# Edits to a nanobody against a Maricaulis DUF6916 domain-containing protein

The target was a DUF6916 domain-containing protein from Maricaulis.

Target sequence: MKLLEDLKPEDFETLVGKAFELDGHTVTLKKVETREAPGKKFRAPMSLVFAGPEDTGVIAGTHTLSHPDIGEHALLVHRVTDPDEPTYEIVLG

Starting nanobody (VHH) sequence, numbered sequentially: EVQLVESGGGLVQTGDSLRLSCAASGSNLRFALLAWFRQAPGKQRELVARVWISGDIEYADFAKVRFTISRDTAKQTVYLQMSSLRPEDTAVYYCAVVLGFRPYWGQGTQVTVSS

Structure prediction before any mutation:
Amino acid sequence: MKLLEDLKPEDFETLVGKAFELDGHTVTLKKVETREAPGKKFRAPMSLVFAGPEDTGVIAGTHTLSHPDIGEHALLVHRVTDPDEPTYEIVLG
Amino acid sequence: EVQLVESGGGLVQTGDSLRLSCAASGSNLRFALLAWFRQAPGKQRELVARVWISGDIEYADFAKVRFTISRDTAKQTVYLQMSSLRPEDTAVYYCAVVLGFRPYWGQGTQVTVSS
């Protein structure tokens, strides 16, 4: 289990294709997106894209994401449009 | 403790402009992702605009032309300039901040656009 401030993109990149829990619903990590940090003191911004079931009830807000390797964290989650499946973005700033 | 207070909402007419403000305390917005969301009656809360710590800005399709997000880190305030307002823009507008990966939310400010 990792502290929130210690999470890095590589912690998630090895978990692409794996199941996570989002507010108790099973979701699958599809990809990790990163952006260039504005300087050395900054962590690279990242977002996580998950595929999930149609009826999670998740609306934009603070929701709990969990996985044994990363722990349980309250994060900003919102639904994004995807033509193939219900898709959620988690924004780690 | 991070606290966010939205202001600037109100009742306006179609075609009017409004500027929303979100004052932050207990944080340094230079290190945060900043966002506006809105929730219209009977609808889900949706992203309006966000600015990443890199300075990159993204807008929802409905907002791209008519709305501008900006920040003033000296005043610890994020703004949403709305123009050409339409009745469908009627919603509670929420400020959101992601700092150290933690999300924070304001309580919202009501915008009502009459025909």

All structures and binding outcomes described here were computed rather than measured.

## 1. Mutant F101S

Binding after the CDR3 edit F101S was predicted to be stronger. Binder F101 had rested against target L4, L7, R43, M46 and L92. Serine still touched target L4 and L92 and formed hydrogen bonds to R43 and the L92 backbone, while binder W52 gained contact with target G93. Despite its hydrophobic residues, this site appeared to suit a small hydroxyl better than a ring. The mutant became the parent sequence.

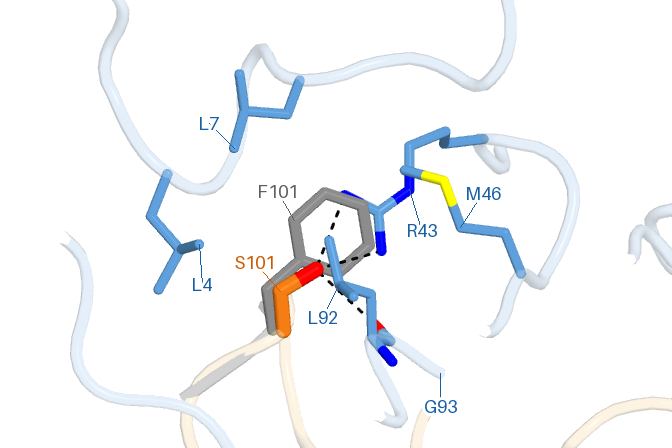
F101S with target L4, L7, R43, M46, L92 and G93, showing the old side chain in gray, the new one in orange and target residues in blue. Throughout, dashed lines are the polar contacts of just the one model drawn; the text counts only contacts that most of the models share.

## 2. Mutant D56G

The CDR2 edit D56G left predicted affinity essentially flat. Glycine gave up the salt bridge to target R35, and contacts from binder Q44 to target I59 and binder V98 to target L92 also lapsed. Possibly in compensation, binder S54 reached target P38 and hydrogen-bonded to the E36 backbone, and binder W105 met target A60. The edit was not kept.

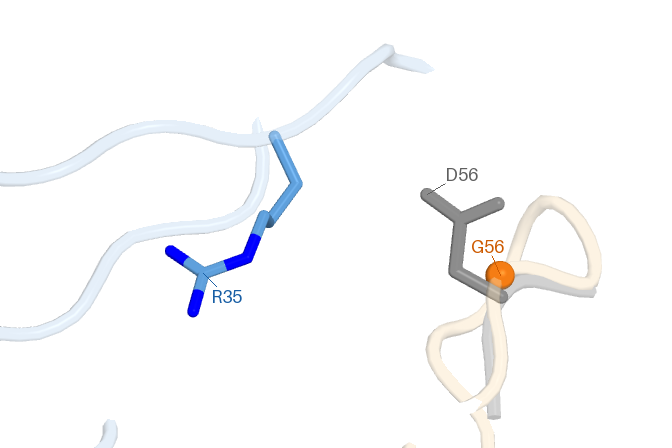
D56G beside target R35.

## 3. Mutant R50A

Relative to the parent sequence, computed affinity decreased sharply following R50A in CDR2. Binder R50 had formed a salt bridge with target E89 while lying near the like-charged target R35. The alanine mutant could not be placed reliably on the target, so its contacts were unknown. The ion pair and long side chain probably outweighed any repulsion, and R50 was retained.

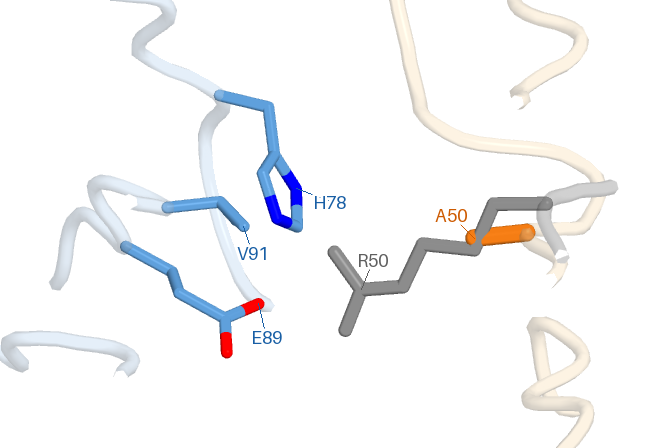
R50A with target H78, E89 and V91.

## 4. Mutant R102T

The CDR3 edit R102T was predicted to weaken binding. Arginine had lain against target L4, presumably through its long aliphatic stem, whereas the shorter threonine made no consistent contact. Binder W52 also lost target G93, binder I53 lost target F42, and binder D56 lost its salt bridge to target R35. These distant changes suggested a shift in how the nanobody sat. The edit was discarded.

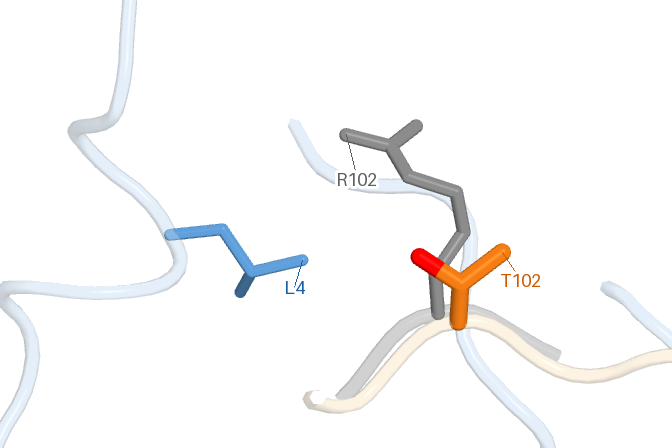
R102T beside target L4.

## 5. Mutant P103F

Modelled binding after P103F in CDR3 was far weaker. Proline had fitted against the target strand residues T62, A74, L75 and L76, and with phenylalanine no dependable binding arrangement emerged. The compact proline ring may have both matched this surface and restrained the loop, roles that a larger hydrophobic group would not fill. The parent sequence was unchanged.

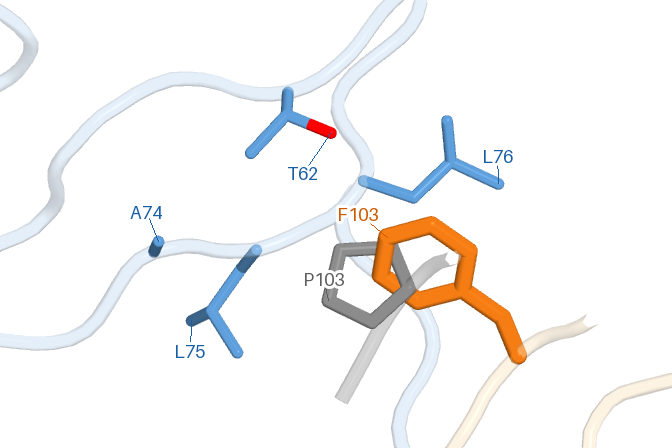
P103F with target T62, A74, L75 and L76.

## 6. Mutant F31Y

With the CDR1 edit F31Y, predicted affinity stayed roughly level. Both aromatic rings contacted target F42, and the added hydroxyl gained no hydrogen bond to the target. The salt bridge from binder D56 to target R35 disappeared without evident cost, in agreement with D56G. The edit was not carried forward.

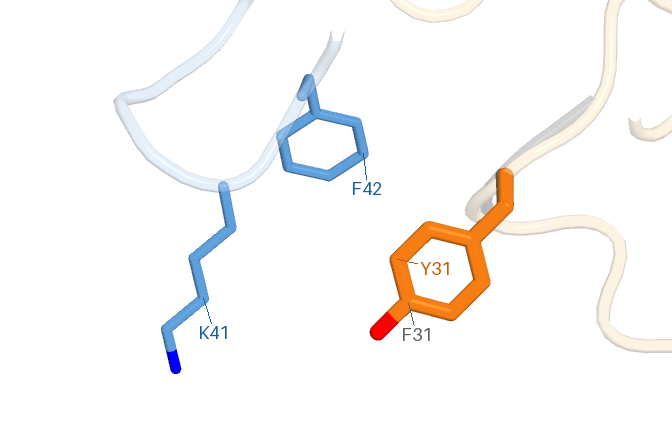
F31Y with target K41 and F42.

## 7. Mutant G100R

Computed affinity increased over that of the parent sequence following G100R in CDR3. Glycine had only grazed target L4, whereas arginine lay against the neighbouring helix residue, target E5. The hydrogen bond from binder S101 to target L92 became a backbone-to-backbone bond. Greater reach and a positive charge near an acidic residue plausibly helped, although no salt bridge was seen. This mutant, carrying F101S and G100R, became the parent sequence.

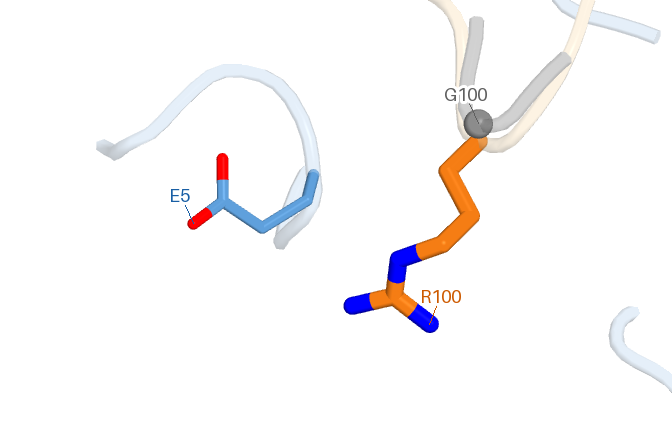
G100R beside target E5.

## 8. Mutant R30D

The CDR1 edit R30D was predicted to leave binding about unchanged. Arginine had leaned on target F42, which the shorter aspartate scarcely reached, and the rest of the interface held. Tolerance of both shortening and charge reversal suggested that this side chain contributed little overall. The parent sequence kept R30.

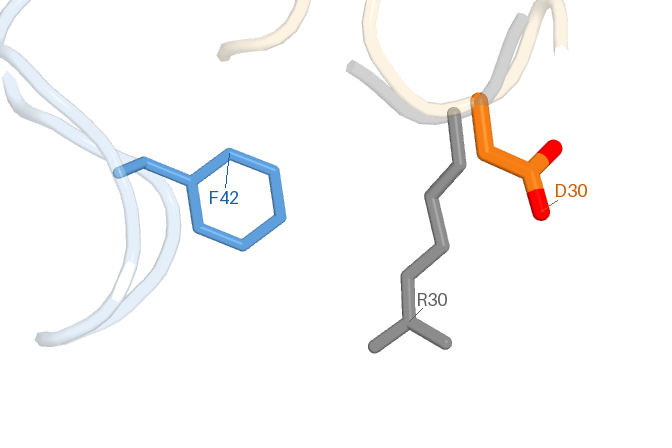
R30D beside target F42.

## 9. Mutant V98L

Predicted binding after V98L in CDR3 was much weaker. Valine had contacted target L76, V91 and L92, and leucine kept only L76 and V91. Binder L33 came away from target V91 and G93, and binder W52 from target M46, although binder S101 gained a hydrogen bond to the target G93 backbone. The longer, differently branched side chain may have crowded a closely fitted patch and displaced its neighbours. The edit was discarded.

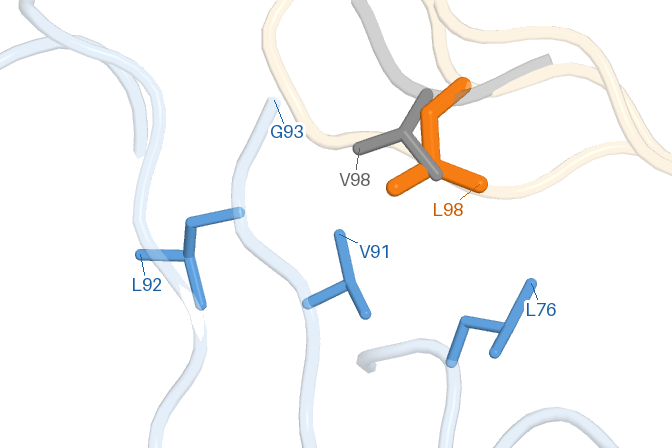
V98L with target L76, V91, L92 and G93.

## 10. Mutant L33P

The CDR1 edit L33P sent predicted affinity steeply down. Proline touched target V91 and G93 as leucine had, but the surrounding contacts rearranged. Binder W52 exchanged target P45 and M46 for S47, binder I53 lost target F42, and binder E58 approached the like-charged target E89. Binder R50 gained a hydrogen bond to target H78. Proline restricts the backbone and lacks an amide hydrogen, so it may have distorted the support for the adjacent CDR2. L33 was retained.

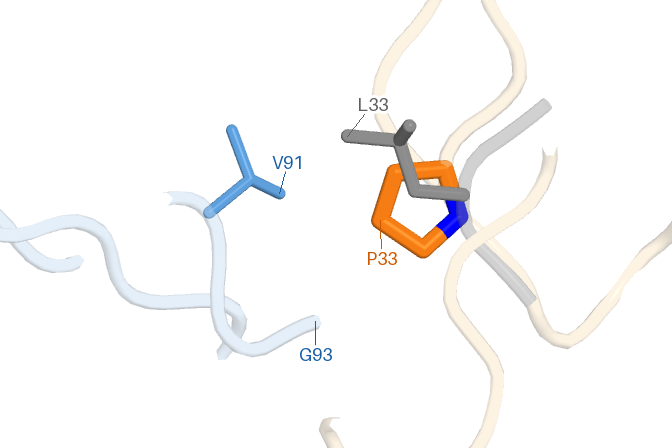
L33P with target V91 and G93.

## 11. Mutant S54A

Modelled affinity remained near that of the parent sequence following S54A in CDR2. Serine had only brushed target R35, E36 and P38, while alanine settled against P38. Binder R45 gained a hydrogen bond to the target A60 backbone, and binder S101 lost its backbone bond to target L92. These small changes apparently balanced, and the edit was not kept.

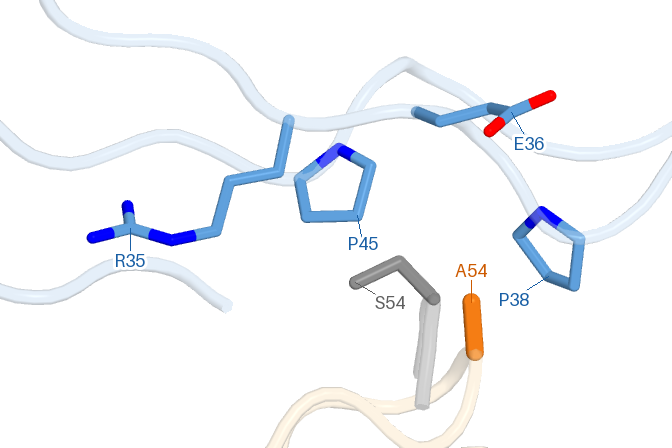
S54A with target R35, E36, P38 and P45.

## 12. Mutant S101Y

The calculations indicated that S101Y would weaken binding. Tyrosine restored the contacts with target L7 and M46 that phenylalanine had made at this CDR3 position, and added a hydrogen bond to the L7 backbone. However, the hydrogen bonds to target R43 and L92 were lost, as was the contact of binder W52 with target M46. As in the first mutant, the polar bonds available with serine seemed more valuable than broad aromatic contact. S101 was retained.

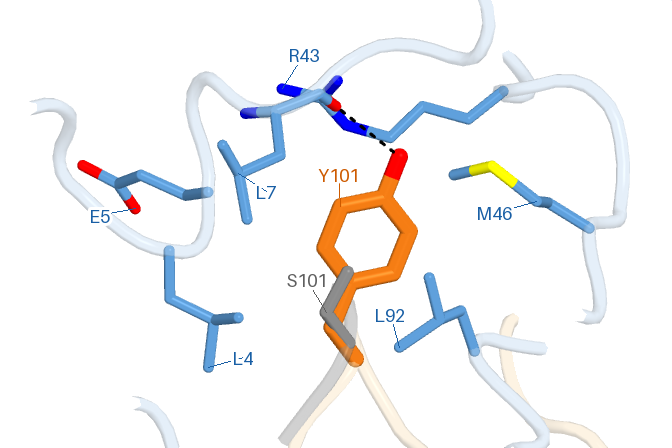
S101Y with target L4, E5, L7, R43, M46 and L92.

## 13. Mutant L29K

Binding after L29K in CDR1 was predicted to be stronger. Neither leucine nor lysine touched the target consistently. Elsewhere, binder A32 gained target P45 and G93, and binder S54 gained target E36, while binder F31, L33 and W52 lost target F42, G93 and M46, respectively. The contacts did not clearly explain the result, though a polar residue here may have let CDR1 settle differently. The edit joined F101S and G100R in the parent sequence.

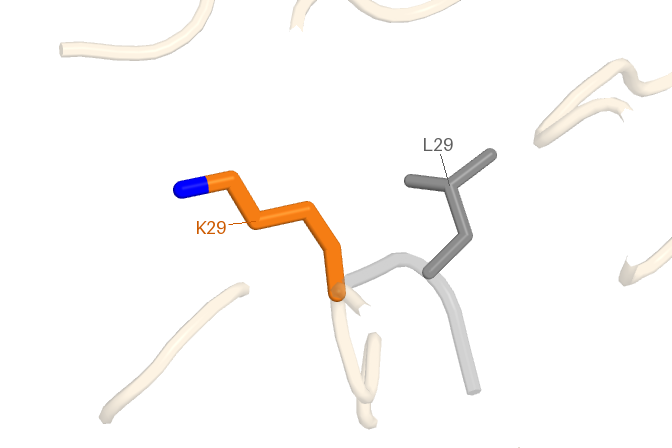
L29K, with no target residue near enough to be drawn.

## 14. Mutant R30I

The CDR1 edit R30I produced little change in predicted affinity. In the parent sequence, arginine touched target F42 and hydrogen-bonded to the backbone of target K41, close to that lysine's positive charge. Isoleucine kept only the F42 contact. The lost hydrogen bond and relieved repulsion may have cancelled, consistent with the earlier tolerance of aspartate. The edit was not adopted.

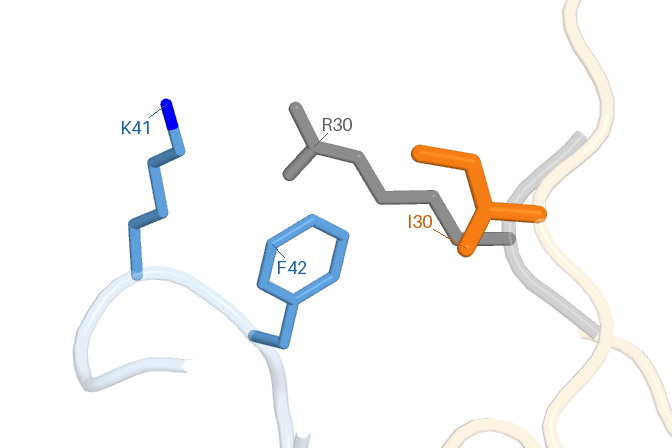
R30I with target K41 and F42.

## 15. Mutant P103Q

Computed affinity fell far below that of the parent sequence following P103Q in CDR3. Glutamine held on to target L75 and L76 but lost T62 and A74. Binder F37, L47 and I53 also lost target A60, H78 and F42, respectively, although binder D56 regained its salt bridge to target R35. Together with P103F, this suggested that the shape and rigidity of proline mattered more than hydrophobicity alone. P103 was retained.

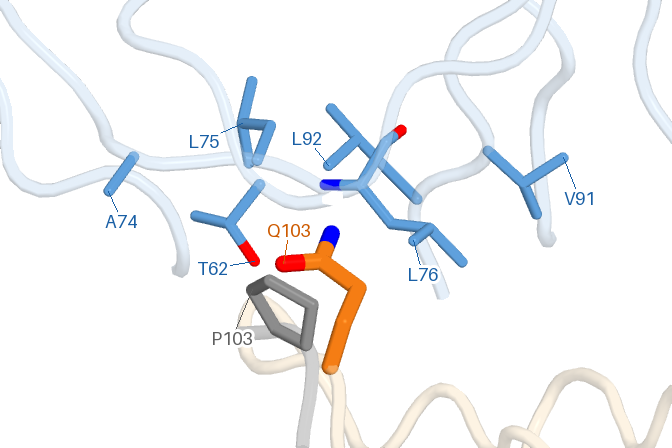
P103Q with target T62, A74, L75, L76, V91 and L92.

## 16. Mutant S101G

The CDR3 edit S101G was predicted to weaken binding. Serine had contacted target L4 and L92 and hydrogen-bonded to target R43 and the G93 backbone. Glycine made only a backbone-to-backbone bond with G93. Binder I53 also lost target F42 and P45, and binder P103 lost target A74. Small size alone therefore seemed insufficient, probably because glycine lacked the hydroxyl and loosened the loop. The edit was discarded.

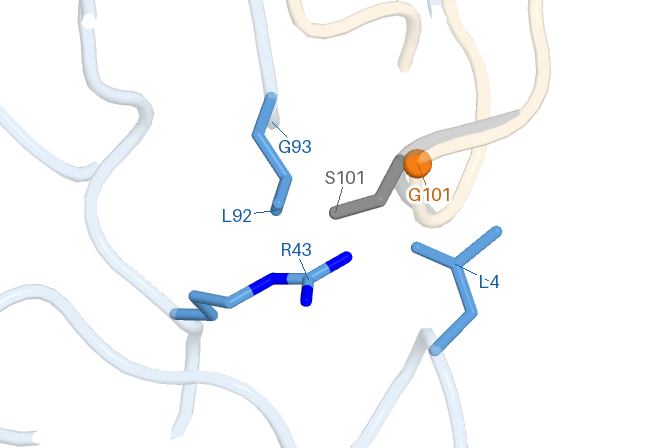
S101G with target L4, R43, L92 and G93.

## Final design and target preferences

The best design carried L29K, G100R and F101S, and its predicted binding was far stronger than that of the starting nanobody.

Final sequence: EVQLVESGGGLVQTGDSLRLSCAASGSNKRFALLAWFRQAPGKQRELVARVWISGDIEYADFAKVRFTISRDTAKQTVYLQMSSLRPEDTAVYYCAVVLRSRPYWGQGTQVTVSS

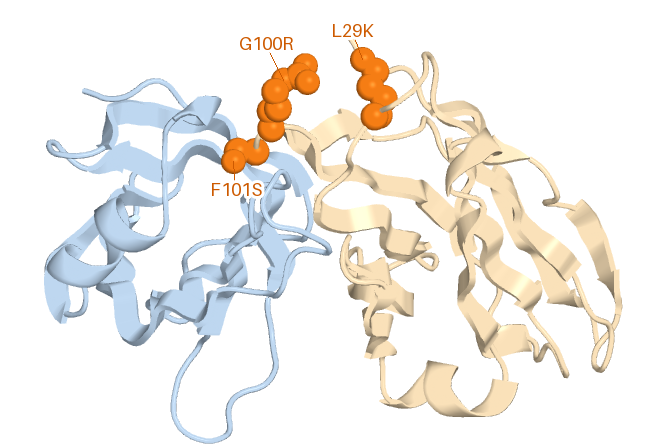
The final complex, with the target in pale blue, the binder in pale orange and the side chains changed by L29K, G100R and F101S as orange spheres.

The predictions favored a close, largely hydrophobic fit to the target strands around L76 and V91. On the binder, this meant leucine at 33, a compact valine at 98 and a rigid proline at 103. The binder framework residues F37, L47 and W105 extended this surface, and binder W52 and I53 covered the target loop around P45, although none of these was tested by an edit.

Among polar binder residues, the predictions favored arginine at 50, paired with target E89, and a long side chain such as arginine at 102. At 101, serine hydrogen-bonded to target R43 and the target's C-terminal backbone, and was preferred to phenylalanine, tyrosine and glycine. Arginine at 100 and lysine at 29 were also favored. Neither was among the steady contacts of the final model, so their benefit may have been partly indirect.

Binder positions 30, 31, 54 and 56 tolerated the edits tried, without clear gain. The predictions weighed against shortening binder R102 or replacing S101 with an aromatic residue or glycine. They weighed most heavily against truncating binder R50, introducing proline at 33, enlarging V98 or replacing P103.